# A nanobody against a ClpS core domain protein

The binder, a nanobody, covered a largely helical surface of the Adaptor protein ClpS core domain-containing protein from Bacteroidota, where aromatic and other nonpolar side chains lay among charged and polar ones. All structures and outcomes here came from prediction, and none was measured.

Target sequence: MKPLEHLFESEEELLVEELVDQEEHDLVVFNDDVNTFDHVSKVLIKVCKHSQEQAEQCTMIIHYKGKCSVKKGSVSKLKPMCESILDAGIQASIL

Starting nanobody: QVQLVESGGGLVQPGRSLRLSCAASGYISSSDFMAWYRQAPGKQRELVASIFRSSTTYYADSVKGRFTISRDNGKNTVYLQMNSLKPEDTAVYYCNVDKDKYWGQGTQVTVSS

Here is the predicted structure of the unmutated complex.
Amino acid sequence: MKPLEHLFESEEELLVEELVDQEEHDLVVFNDDVNTFDHVSKVLIKVCKHSQEQAEQCTMIIHYKGKCSVKKGSVSKLKPMCESILDAGIQASIL
Amino acid sequence: QVQLVESGGGLVQPGRSLRLSCAASGYISSSDFMAWYRQAPGKQRELVASIFRSSTTYYADSVKGRFTISRDNGKNTVYLQMNSLKPEDTAVYYCNVDKDKYWGQGTQVTVSS
């Protein structure tokens, strides 16, 4: 039985992950007919640290334009925010 | 039965102002969103301005800084103050409550030299 040599992740794999994480991405929230204005606004304040005014403005944009970028950043920063928004029943994606 | 009644449209010269009004007849238990849309001949209806309750406003880029939406305290009446009017603002203007739920019949605004 060969001993399993422990190798670090390939340098290529690590470099790709670093490059993707350095790219600026958008956390985008999409409109739906289920969630209330107040619910969406409160989630944006809690998860994205929006001010009241910013959250309300974004929620208006989501309502009328169908979507809004609510935060910009790396994938590693945005992923937990996106998951929290999805857990609240609101459609969201990192683009 | 809710009816929305728009008023204040007309023919004006470029650079002038108009004030549109929209009042609901009948009871609306929730009128969180009140808005103005417009439609020019051969074009799709577009949002002009919206107000949530009495605080949060939204404007189309083409009218921002020139138009102001407002709402009477405790009433289901919404206004659109339209300043610095341009020929491109020529359209039928529609009042809307709660997005696709209640619509007025429209008032014509024509901006022509």

Numbering runs sequentially along each chain, without an antibody scheme. Each design was built on and compared with the best so far, called the working design.

## Design 1: Arg53Lys

With Arg53Lys, the binder was predicted to hold the target more firmly. Arg53 in CDR2 had formed a salt bridge with target Asp38, whereas lysine found no steady partner. Elsewhere, binder Tyr37 gained a hydrogen bond to target Tyr64 and binder Asp61 a salt bridge to target Lys65, while binder Phe33 and Ser50 stopped packing against Tyr64. The benefit may have come from this rearrangement. The swap was kept.

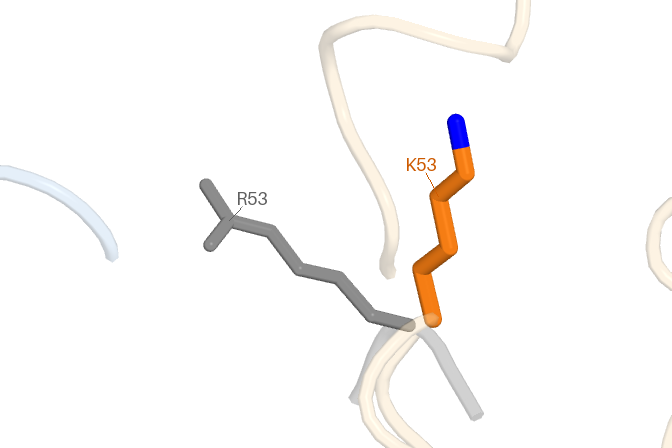
Arg53Lys, with the old binder laid onto the new pose (old side chain gray, new orange, and target residues blue wherever they are near enough to draw). Here and below, any dashes link polar atoms that lie close in one sampled model; the text goes by what most predictions agree on, which may be fewer bonds.

## Design 2: Phe33Val

Phe33Val improved predicted engagement of the target. In CDR1, phenylalanine had touched target Phe37 and Met60, and valine reached only Phe37. The smaller side chain may have let its neighbors settle closer: binder Ser50 regained target Tyr64 and binder Phe52 reached target Thr59, although the new bonds from binder Tyr37 and Asp61 disappeared. Val33 joined the working design.

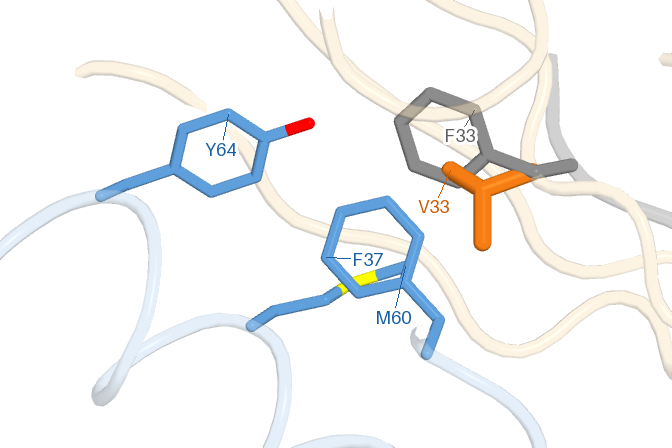
Phe33Val beside target Phe37, Met60 and Tyr64.

## Design 3: Ser31Gln

Ser31Gln left predicted affinity about unchanged. Neither polar side chain made steady contact with the target from this CDR1 position, so there was probably little to gain or lose. Serine stayed.

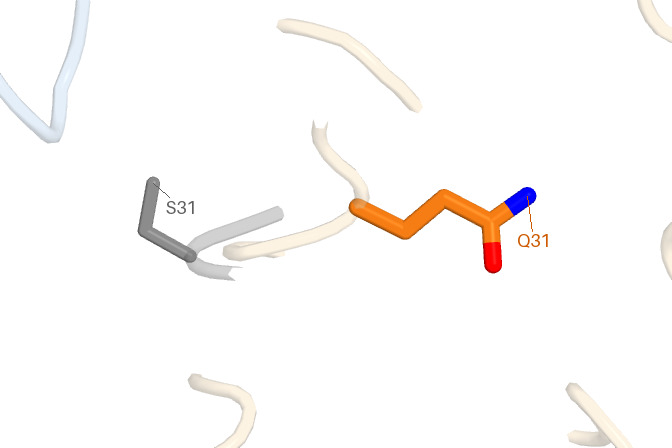
Ser31Gln, with the old binder laid onto the new pose.

## Design 4: Thr57Pro

The Thr57Pro variant was predicted to associate far less readily. Thr57 in CDR2 had made a backbone hydrogen bond to target Gln57, while proline, which has no amide hydrogen and restricts the backbone, only grazed target Met60. Binder Thr56 also lost its hold on target Glu56 and Gln57, suggesting a displaced loop. New contacts, including a salt bridge from binder Lys53 to target Asp38, did not compensate, and the swap was dropped.

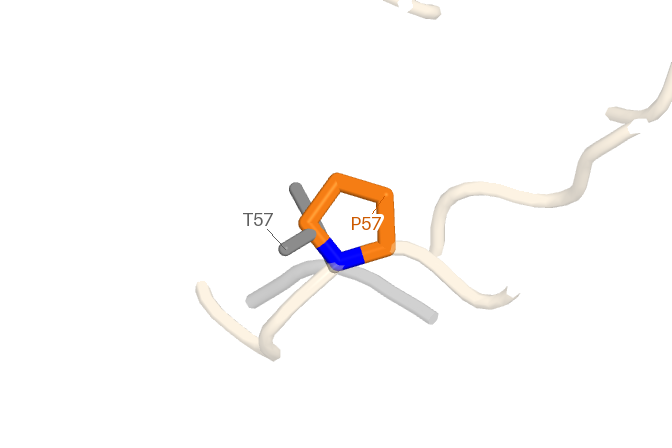
Thr57Pro, with no target residue near enough to draw.

## Design 5: Phe52Tyr and Lys99Arg

By prediction, Phe52Tyr with Lys99Arg probably lowered affinity. Phe52 in CDR2 had rested against target Phe37, Glu56, Thr59 and Met60. Tyrosine lost Thr59 but hydrogen-bonded to the target's Asp38 backbone. In CDR3, arginine reproduced lysine's contacts with target Asn35, Phe37 and His63. Target Glu56 traded a hydrogen bond from binder Ser54 for a salt bridge with binder Lys53. Neither swap could be blamed alone, and both were dropped.

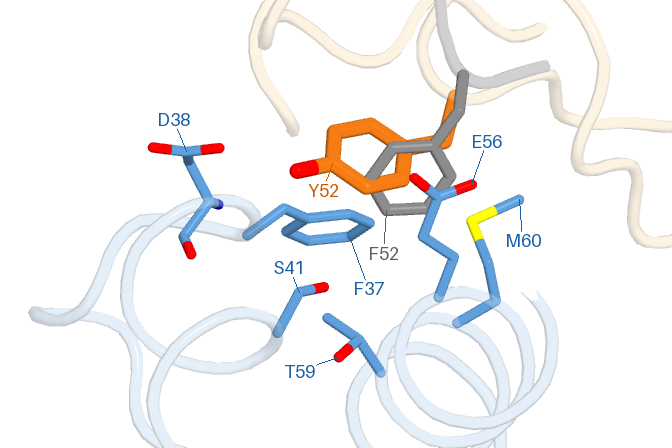
Phe52Tyr among target Phe37, Asp38, Ser41, Glu56, Thr59 and Met60.

## Design 6: Phe52His

With Phe52His, the modelled binder held the target less firmly. Histidine kept target Phe37 but lost Glu56, Thr59 and Met60, and binder Lys99 slipped off Phe37. The smaller, more polar ring seemed to cover this partly nonpolar patch poorly, and phenylalanine stayed.

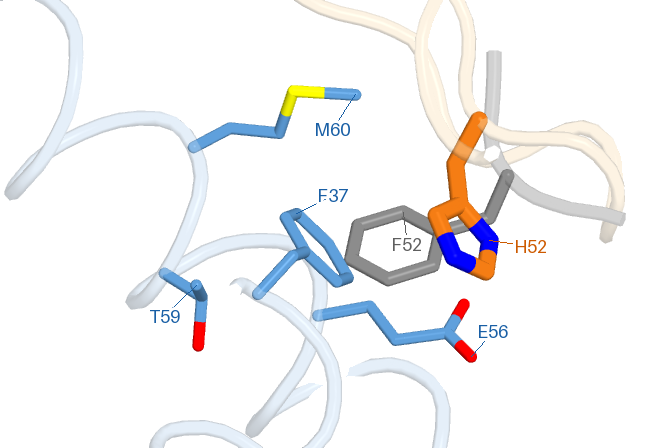
Phe52His beside target Phe37, Glu56, Thr59 and Met60.

## Design 7: Ser31Arg and Lys99Arg

Together, Ser31Arg and Lys99Arg reduced predicted engagement. Binder position 31 still had no steady partner. Arg99 kept lysine's contacts and added a salt bridge to target Asp33, with hydrogen bonds to target His63 and the Asp32 backbone. These gains did not explain the decline. Arg99 had now appeared in two weaker predictions, though never alone. Neither swap was kept.

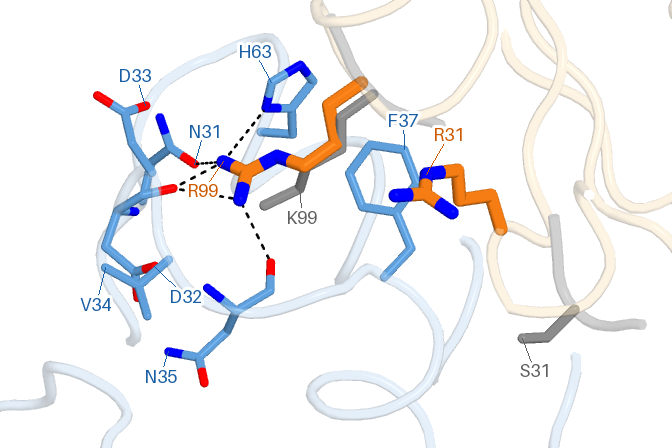
The Ser31Arg and Lys99Arg variant, with target residues including Asp32, Asp33, Asn35, Phe37 and His63.

## Design 8: Ser55Gly and Tyr58Phe

Ser55Gly with Tyr58Phe raised predicted affinity. Both sat in CDR2, where position 55 made no steady contact before or after. Tyr58 had packed against target Met60 and Tyr64, and phenylalanine added Ile61. Losing the hydroxyl may have suited this hydrophobic patch, and glycine may have eased the loop's turn, but their effects could not be separated. Both were carried forward.

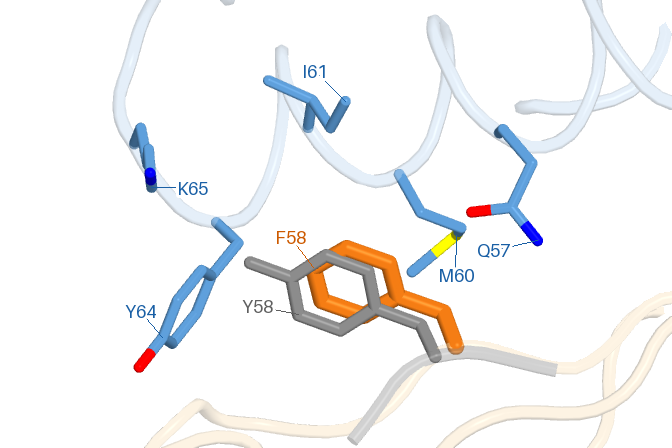
Tyr58Phe beside target Gln57, Met60, Ile61, Tyr64 and Lys65.

## Design 9: Thr57Pro

On the updated working design, the Thr57Pro variant was expected to associate less readily. The backbone hydrogen bond to target Gln57 vanished again, proline made no steady contact, and binder Ser31 lost a contact it had acquired with target Asp38. The repeat suggested that this backbone bond mattered. Threonine stayed.

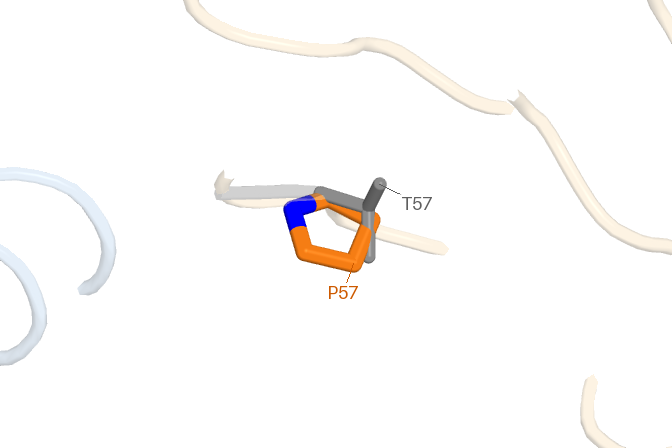
Thr57Pro, with no target residue within drawing range.

## Design 10: Ser50Trp

In the model, Ser50Trp probably lowered affinity by a wide margin. Ser50 in CDR2 had touched only target Met60, while tryptophan also reached Phe37 and His63. Despite the extra contacts, the large ring was likely too bulky for a closely fitted spot, and it was dropped.

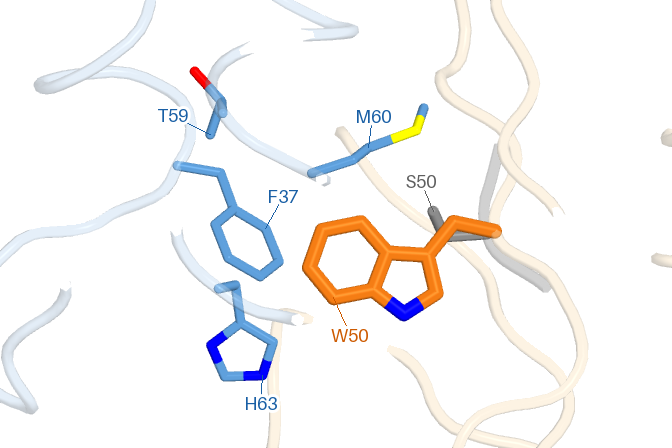
Ser50Trp among target Phe37, Thr59, Met60 and His63.

## Design 11: Ser50Thr

With Ser50Thr, the binder was predicted to hold the target about as firmly. Threonine met target Met60 as serine had, and binder Asp61 gained a backbone hydrogen bond to target Tyr64. There was apparently room for a methyl group, but with no clear benefit, serine remained.

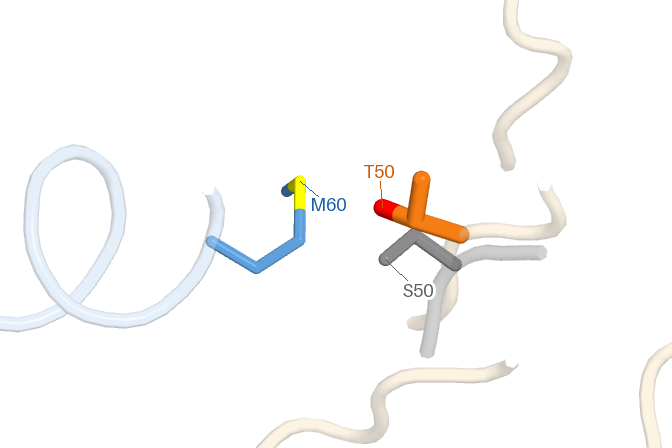
Ser50Thr next to target Met60.

## Design 12: Val33Leu

Val33Leu sharply reduced computed engagement. Leucine kept valine's contact with target Phe37 and added Met60, but binder Lys99 lost a hydrogen bond it had by then formed to the target's Asp32 backbone. As with the original phenylalanine, a longer side chain may have crowded the interface. Valine stayed.

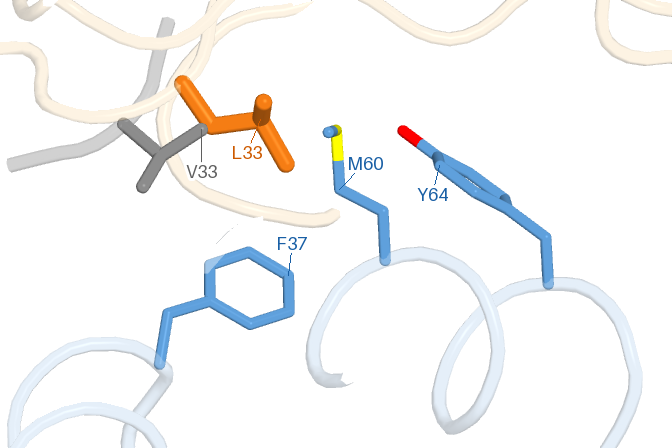
Val33Leu beside target Phe37, Met60 and Tyr64.

## Design 13: Lys99Pro

Lys99Pro greatly lowered predicted affinity. Lysine had hydrogen-bonded to the backbone of target Asp32 and Asn35 and lain against Phe37 and His63. Proline kept only Phe37, probably because it lacked both the reach and the amino group to bind that target loop. The swap was dropped.

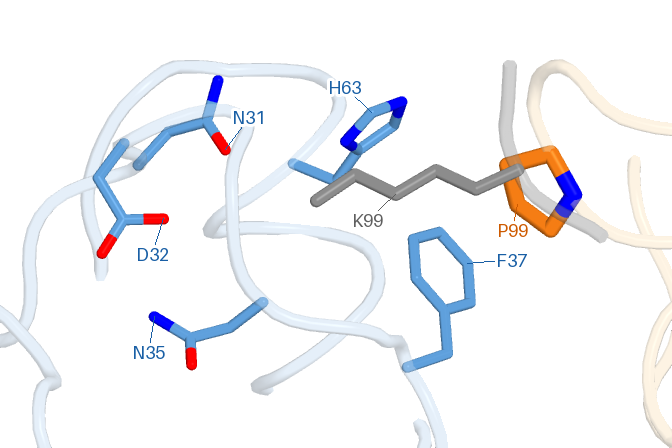
Lys99Pro near target Asn31, Asp32, Asn35, Phe37 and His63.

## Design 14: Phe58Leu

The Phe58Leu variant was predicted to associate about as readily. Leucine kept target Met60 and Ile61 but lost Tyr64. Binder Val33 and Tyr37 picked up packing against Tyr64, perhaps making up the difference, while binder Ser31 left target Asp38. A ring did not seem essential here, but the working design kept Phe58.

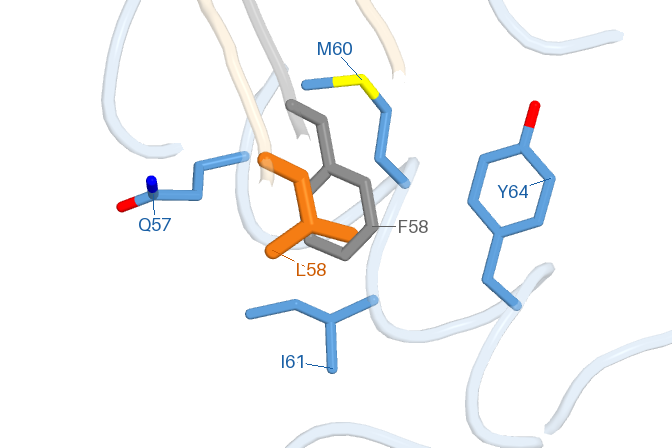
Phe58Leu beside target Gln57, Met60, Ile61 and Tyr64.

## Design 15: Phe58Ile

According to the prediction, Phe58Ile probably lowered affinity. Isoleucine touched target Gln57 and Met60 but lost both Ile61 and Tyr64, and new contacts from binder Tyr37 and Leu47 did not compensate. Branching nearer the backbone than leucine may have kept it from reaching Ile61. It was not kept.

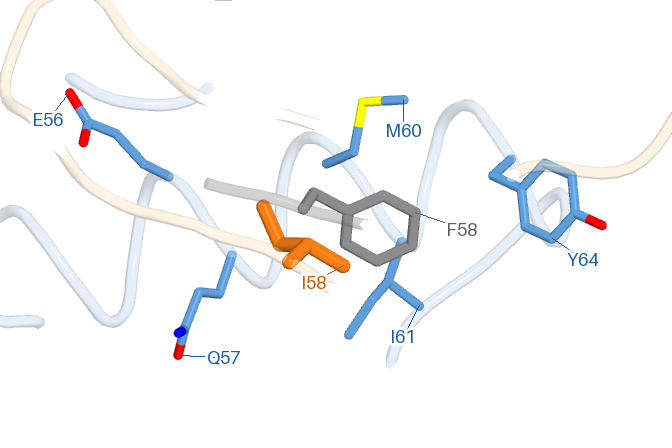
Phe58Ile beside target Glu56, Gln57, Met60, Ile61 and Tyr64.

## Design 16: Lys53Ser

With Lys53Ser, the binder was computed to hold the target more firmly. Neither residue had a steady partner, and the only gain was a backbone hydrogen bond from binder Asp61 to target Tyr64. That bond had also appeared with Ser50Thr without clear benefit, so the contacts left the improvement unexplained. Ser53 joined the working design.

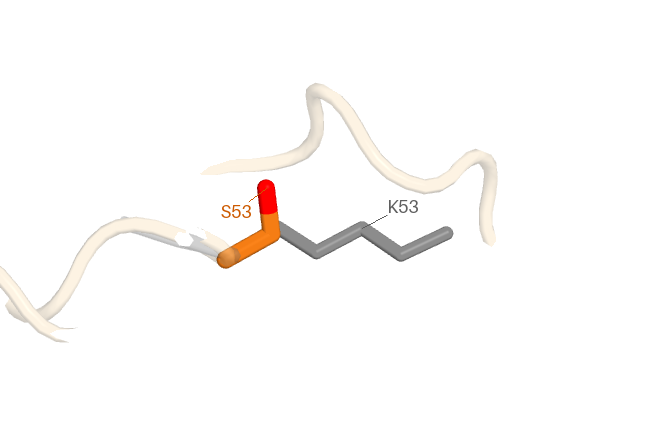
Lys53Ser, with no target residue close enough to show.

## Design 17: Phe52Leu

Phe52Leu strongly reduced predicted engagement. Leucine touched target Glu56 and Met60, as phenylalanine did in this working design, and added Phe37. Binder Ser50 and Phe58 gained contacts too, but the framework lost its hold on target His63 through Tyr37, and on Tyr64 through Ala60 and Asp61. The flat ring may have been needed to seat the whole binder, and it stayed.

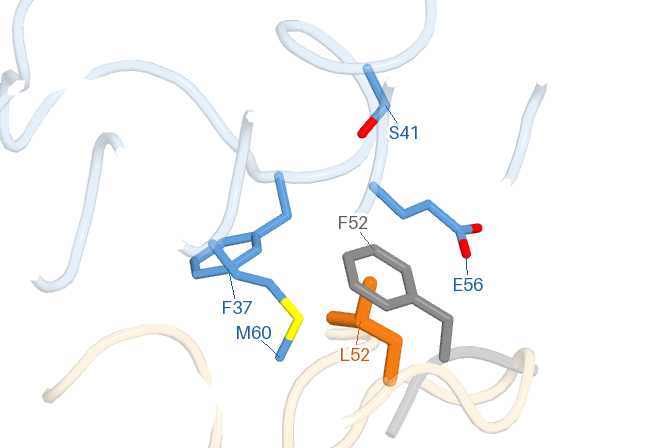
Phe52Leu among target Phe37, Ser41, Glu56 and Met60.

## The resulting nanobody

Design 16 was the best overall, carrying Phe33Val, Arg53Ser, Ser55Gly and Tyr58Phe. It was predicted to bind far better than the start, with a confidently modelled interface.

Final sequence: QVQLVESGGGLVQPGRSLRLSCAASGYISSSDVMAWYRQAPGKQRELVASIFSSGTTFYADSVKGRFTISRDNGKNTVYLQMNSLKPEDTAVYYCNVDKDKYWGQGTQVTVSS

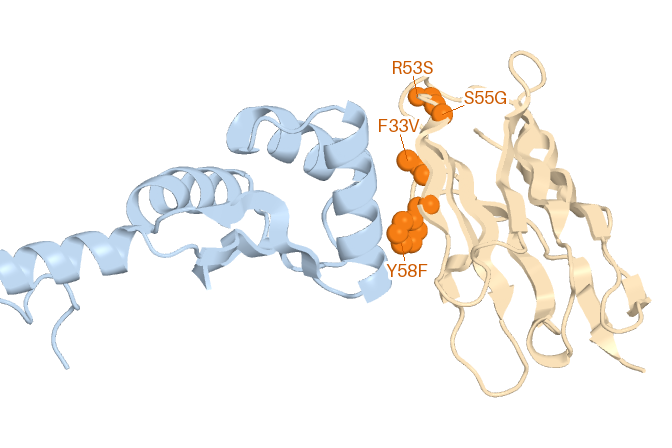
The final complex, with the target pale blue, the binder pale orange and side chains that differ from the start as orange spheres.

## What this target wants from a binder

The predictions favored closely fitted hydrophobic side chains over target Phe37, Met60, Ile61 and Tyr64: a compact valine at binder position 33, phenylalanine at 52, and phenylalanine or leucine at 58. Small serine or threonine suited position 50. Serine did best at 53, where a salt bridge to target Asp38 was dispensable.

Polar contacts surrounded this core. Binder Lys99 reached the backbone of target Asp32 and Asn35, binder Ser54 and Thr56 bonded to target Glu56, and binder Thr57 made its backbone bond to target Gln57. Framework residues Tyr37, Leu47, Ala60 and Asp61 covered target His63, Tyr64 and Lys65, though they were never varied.

The predictions disfavored proline at binder positions 57 and 99, bulk at 33 and 50, histidine or leucine at 52, and isoleucine at 58. Tyr52, Arg31 and Arg99 were suspect, but appeared only in paired swaps. Extra contacts alone were a poor guide to predicted affinity.